The target was an AMP-binding protein from Vibrio tritonius.

Target sequence: AYPTETCIQQRIEETAAKLPHQVAVQSEQGFTLPTELTFAELNAHANQLAHWLVKQGVRPDSRVAVSLERSSELVVALVAILKAGGAYVPMDPGYPEDRLEYMVQDSQPVVLITTNELRSRLGAIPESIQVVNFAGELPWASEST

Starting minibinder sequence: MAARVLEAFADPEEFRRFLEELFEGPEPGKIYVKDGRFYLARDAEEVREIPEDEDVILRRFVN

Modelled complex:
Amino acid sequence: AYPTETCIQQRIEETAAKLPHQVAVQSEQGFTLPTELTFAELNAHANQLAHWLVKQGVRPDSRVAVSLERSSELVVALVAILKAGGAYVPMDPGYPEDRLEYMVQDSQPVVLITTNELRSRLGAIPESIQVVNFAGELPWASEST
Amino acid sequence: MAARVLEAFADPEEFRRFLEELFEGPEPGKIYVKDGRFYLARDAEEVREIPEDEDVILRRFVN
């Protein structure tokens, strides 16, 4: 849905092809992903997640909520949302739980990307929302890179 | 070029601009994640020169 020139996700794809081994993201702390991601790795993870998002029903302007600490995972998630054409809805995990619950209900996202820890702090989530944890075995790991 | 810190999480448009800055120079920059913050830098040495016990944004980065 973006113009054919200078889209961020396109620049990442081009850079992954030209400079596949150059580090794109370096993190002090690792969670699920390594502490260093090259442009090739960033692009590959983002592609896999983007394909999965589309399979879950994400379409242009579908809202995808993300509640992740600032991390390599957050960068991957945001790039994937752009590749899928979705609309990013930030849900900073540091917000009070009441605020996070309100934001879920108000935004009515197709997908909520979060962690096991944060998910356990929230109350009931509408069944219409696909909740996925960016942890452990990822459901998008078999998708095309 | 000096590294830049951005609180991208609270504003989707600000995060989009943060990513756009990754590609503004002749070479792509690098995103660092430190102390729960995102930094954008083009030279790892510039980032490493900043003391760990200080907020990088206050000492190194201007718009």

All structures and binding effects described here were predicted by computation, not measured.

## Variant 1: F9Y and K30I

For F9Y with K30I, the model predicted improved binding, and this became the working design. The binder's loop residue Phe9 had touched target Leu74 and made a backbone hydrogen bond to Tyr88. Tyr9 instead hydrogen-bonded to the target's Leu68 backbone and nestled among Arg70, Leu74 and Pro90 through Pro93, a plausible fit for a ring with a polar tip. Binder Ile30 kept lysine's contact with target Val23 but lost its hydrogen bond to Gln26. Neither mutation was tested alone.

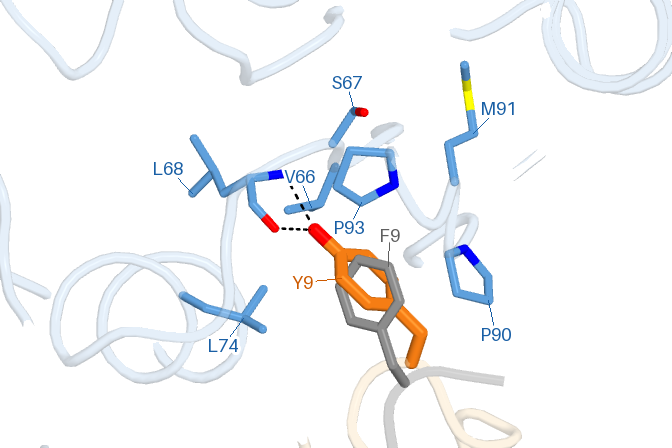
F9Y, with the old side chain gray, the new one orange, and target residues including Leu68, Leu74 and Pro90 blue. Throughout, dashed lines are the polar contacts of just the one model drawn; the description keeps to bonds found in a majority of the models.

## Variant 2: A10P, V33I and A44E

The predicted effect of A10P, V33I and A44E was stronger binding, so all three were carried forward. Binder Pro10 kept alanine's backbone hydrogen bond to target Tyr88 and added contact with Leu74, perhaps also stiffening the loop. In the binder's first strand, Ile33 preserved valine's backbone pairing with target Gln26 and Glu28, touching Ser27 and Ser71 rather than Ser27 and Arg70. Binder position 44 made no lasting contact.

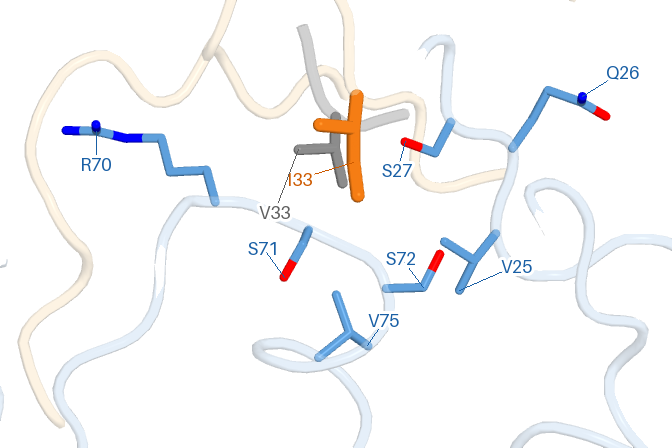
V33I beside target Gln26, Ser27, Arg70 and Ser71.

## Variant 3: P10Y, I30M and I33R

The P10Y, I30M and I33R variant was, by the model's reckoning, a far weaker binder than the working design and was dropped. Binder Tyr10 traded proline's target contacts, Leu74 and Tyr88, for Pro90, while neighboring Tyr9 lost its hydrogen bond. Binder Met30 added target Ala24, and Arg33 hydrogen-bonded to the target's Arg70 backbone. A disturbed loop or the pairing of two positive residues may have outweighed these gains.

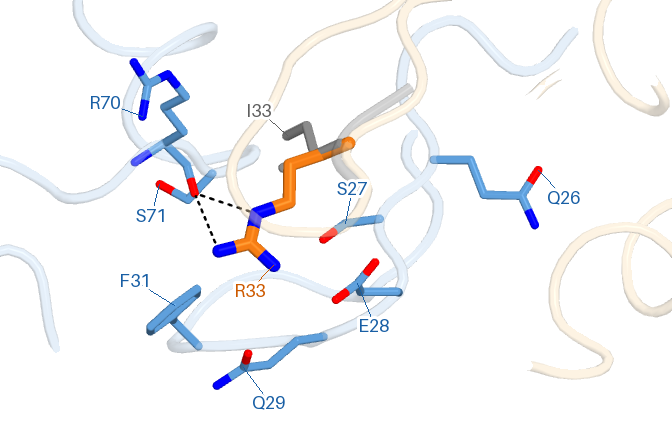
I33R near target Ser27, Glu28 and Arg70.

## Variant 4: V56A

The V56A variant was predicted to bind about as tightly as the working design and was not kept. Neither side chain, in the binder's second helix, touched the target consistently, which probably explains the tolerance.

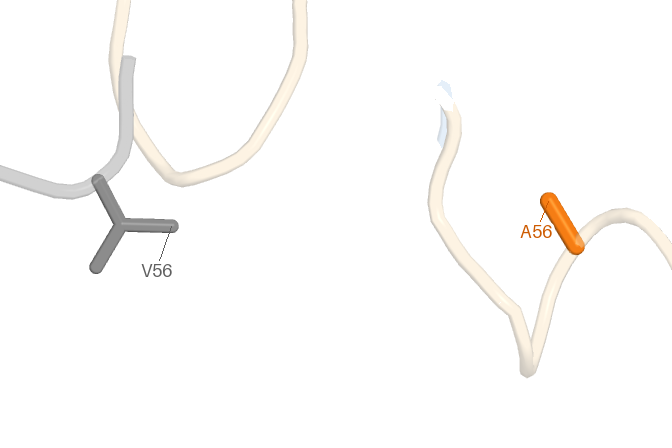
V56A, with the old binder laid onto the new pose and no target residue close enough to draw.

## Variant 5: Y9R and P12S

Per the model, Y9R with P12S probably impaired recognition, and both were discarded. Binder Arg9 reached only target Asp92, giving up tyrosine's hydrogen bond and broad contact; a nearby opposite charge seemed a poor substitute for the ring. In the binder's first helix, Ser12 kept target Tyr88 but lost proline's contact with Pro90.

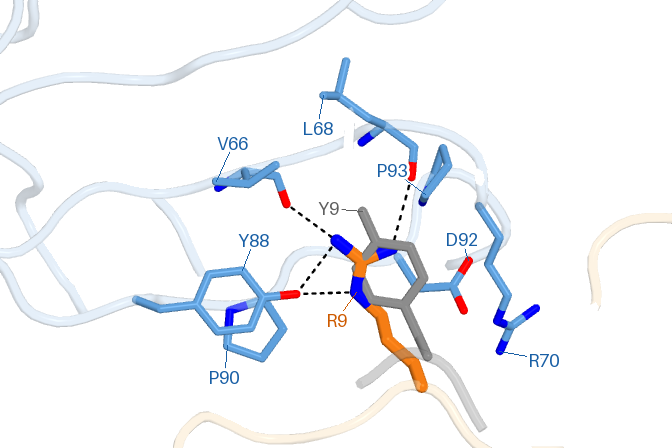
Y9R among target Leu68, Pro90, Asp92 and Pro93.

## Variant 6: P12N and F38G

For P12N with F38G, the model predicted severely impaired binding, so the working design stood. Binder Asn12 gained a hydrogen bond to the target's Tyr88 backbone but left Pro90. In the binder's second strand, Phe38 had covered target Arg70, Leu74 and Val75, and glycine lost them all. Uncovering that largely nonpolar patch was a plausible cost, though not isolated here.

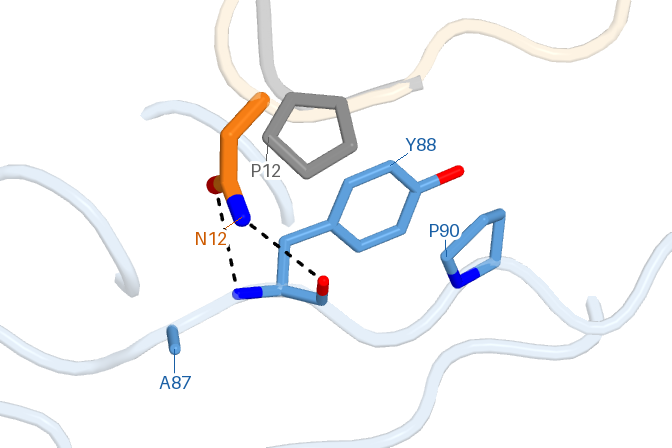
P12N beside target Ala87, Tyr88 and Pro90.

## Variant 7: Y9F, P10A and R37K

The computed effect of Y9F, P10A and R37K was weaker binding, and none was retained. Restored to their starting identities, binder residues 9 and 10 lost their hydrogen bonds and only grazed target Tyr88 and Pro90. Binder Lys37, like arginine, hardly reached target Arg70, so the loop seemed the likelier cause.

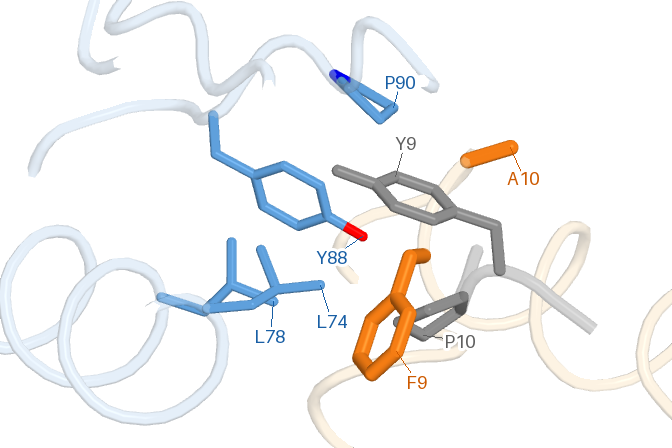
Y9F and P10A near target Leu74, Tyr88 and Pro90, with the old binder laid onto the new pose.

## Variant 8: F38R

By the model's reckoning, F38R made a far weaker binder, and it was rejected. The variant could not be placed reliably on the target, so its contacts were unknown. Arginine presumably suited phenylalanine's site badly, bringing positive charge toward target Arg70 and the nonpolar Leu74 and Val75.

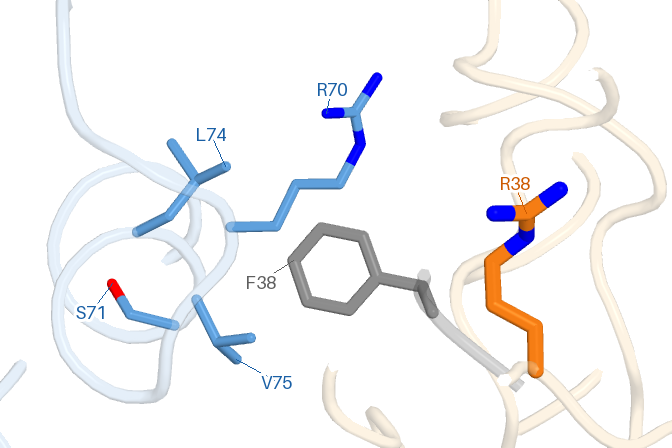
F38R near target Arg70, Leu74 and Val75, with the variant laid onto the earlier design's pose.

## Variant 9: A2K and K34F

The A2K and K34F variant was predicted to bind more tightly and became the working design. Binder position 2 stayed clear of the target. Binder Phe34 lay against target Glu28, as lysine had, and binder Asp35 no longer sat close to that like charge. Reduced repulsion may have helped, but the contacts did not single out either mutation.

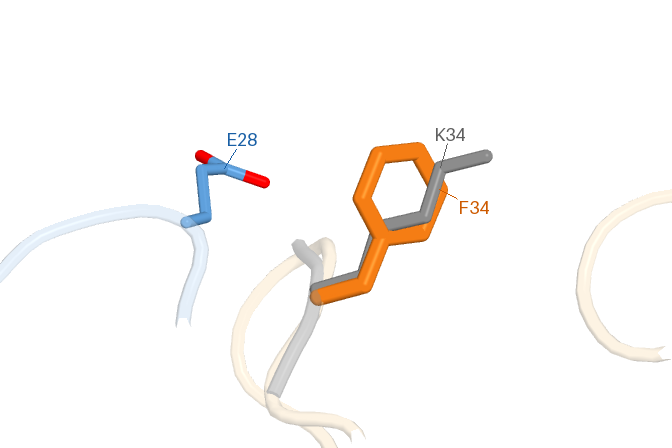
K34F beside target Glu28.

## Variant 10: I30F, F34K and F38T

Per the model, I30F, F34K and F38T together probably impaired recognition, and they were set aside. Binder Phe30 extended from target Val23 to Ala24 and Gln26. Binder Lys34 formed a salt bridge with target Glu28, although Asp35 again approached that acid. Binder Thr38 merely brushed target Arg70 and left Leu74 and Val75, a loss the new contacts may have failed to repay.

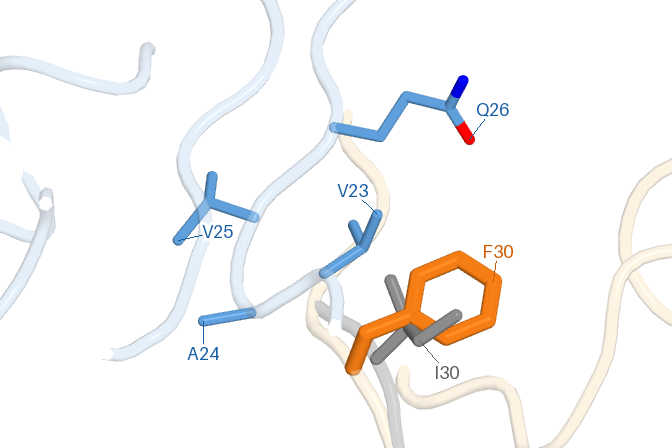
I30F alongside target Val23 through Gln26.

## Variant 11: L19F and R37N

For L19F with R37N, the model predicted greatly impaired binding, and neither was kept. In the binder's first helix, Leu19 had touched target Ile8; phenylalanine also reached Ile12, Val75 and Val79. However, binder Phe23 lost target Ile8 and binder Ile31 lost Val75, suggesting that the ring crowded its neighbors. Binder position 37 remained marginal to the interface.

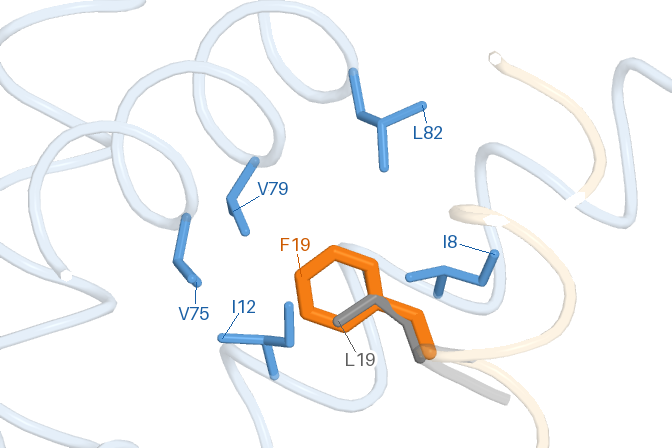
L19F among target Ile8, Ile12, Val75 and Val79.

## Variant 12: P12L and F15S

The predicted effect of P12L with F15S was much weaker binding, so both were dropped. Binder Leu12 retained target Tyr88 but lost Pro90. Binder Ser15 still touched target Leu78, but a small polar side chain probably covered that hydrophobic helix residue less well than phenylalanine had.

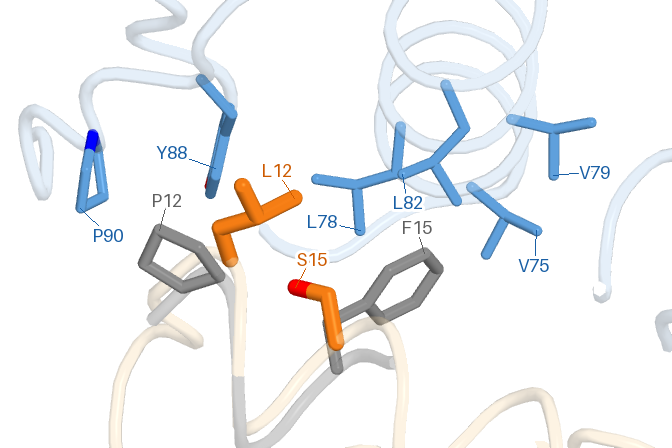
F15S and P12L near target Leu78, Val79, Tyr88 and Pro90.

## Variant 13: I33L

By the model's reckoning, I33L made a much weaker binder, and isoleucine stayed. Binder Leu33 preserved the strand pairing but exchanged target Val25 for Val75, while binder Phe38 lost both Val75 and Arg70. Leucine branches farther from the backbone than isoleucine or valine, so it may have favored the strand less and displaced Phe38.

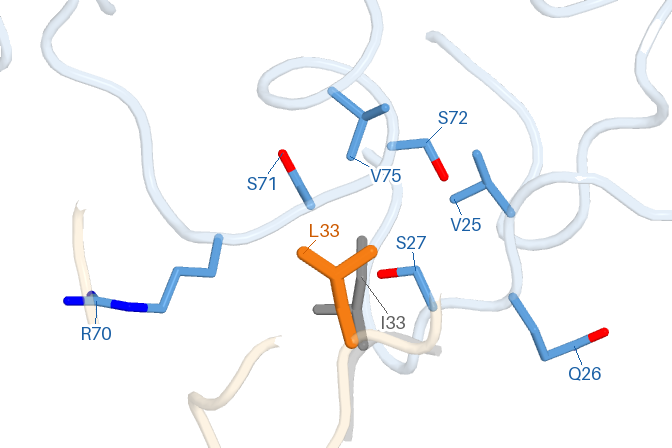
I33L among target Val25, Ser27, Arg70, Ser71 and Val75.

## Variant 14: P51Y

The P51Y variant was predicted to bind more tightly and became the working design. Neither side chain, in the binder's second helix, made lasting target contact, so the interface offered no explanation.

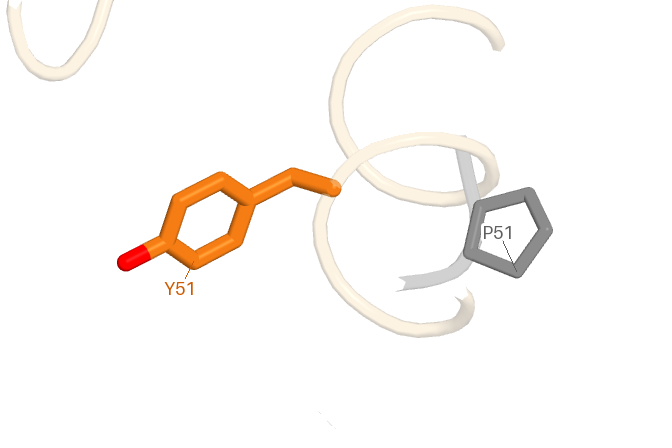
P51Y, with the old binder laid onto the new pose and no target residue near enough to show.

## Variant 15: F38L

Per the model, F38L probably left recognition intact, though it was not adopted. Binder Leu38 kept target Arg70 but lost Leu74 and Val75, while binder Pro10 gained target Leu78. A sizable hydrophobic side chain apparently sufficed here, even without a ring or phenylalanine's full reach.

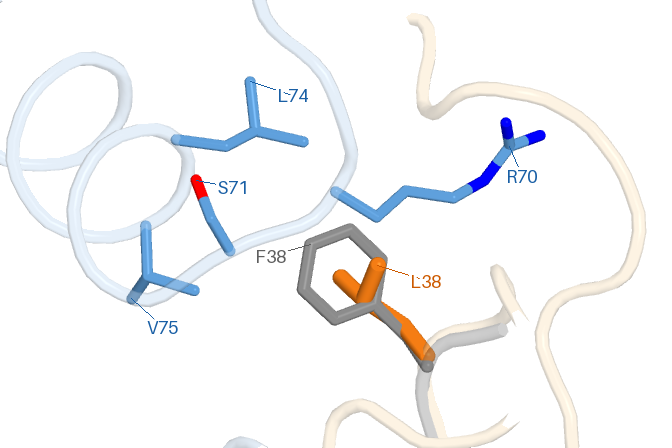
F38L near target Arg70, Leu74 and Val75.

## Variant 16: A3R and D11S

For A3R with D11S, the model predicted sharply impaired binding, and both were discarded. Binder position 3 stayed off the target, and binder Ser11, like aspartate, only skimmed target Tyr88 and Pro90. The contacts did not account for the drop.

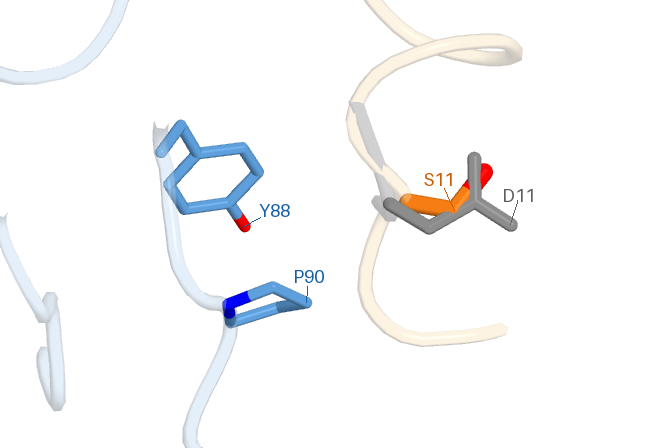
D11S near target Tyr88 and Pro90.

## The final design

Variant 14 was the best overall, carrying A2K, F9Y, A10P, K30I, V33I, K34F, A44E and P51Y. Its interface was confidently modelled, and it was predicted to bind far better than the starting design.

Final sequence: MKARVLEAYPDPEEFRRFLEELFEGPEPGIIYIFDGRFYLARDEEEVREIYEDEDVILRRFVN

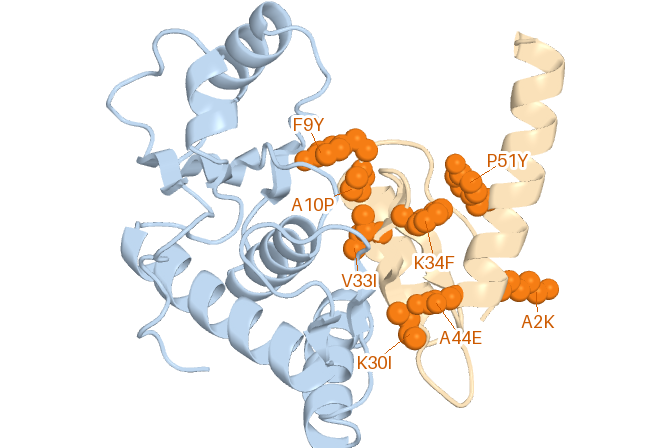
The whole final complex, with the target pale blue, the binder pale orange, and side chains that differ from the start as orange spheres.

## What the target wanted

The predictions favored a largely hydrophobic interface anchored by backbone hydrogen bonds. In the binder's loop, that meant Tyr9 reaching the target's Leu68 backbone and Pro90 through Pro93, with Pro10 against Leu74 and Tyr88. In the binder's first helix, the best design kept Pro12 on target Tyr88 and Pro90, Phe15 on Leu78 and Val79, and Leu19 on Ile8. Binder Leu22, Phe23 and Pro28, never varied, gathered around target Phe39.

Binder Ile31 and Ile33 paired with the target's backbone from Ala24 to Glu28, flanked by nonpolar Ile30 and Phe34. The predictions favored a beta-branched side chain at binder position 33 and a sizable hydrophobic one, phenylalanine or leucine, at 38 beside target Arg70.

The clearest changes to avoid were I33L and F38R, each predicted to be very costly alone. Replacing binder Tyr9, Pro10 or Pro12, putting small residues at 15 or 38, or enlarging Leu19 also looked unfavorable, though only in combination with other mutations. An added hydrogen bond or salt bridge did not ensure better predicted binding when the surrounding fit was lost.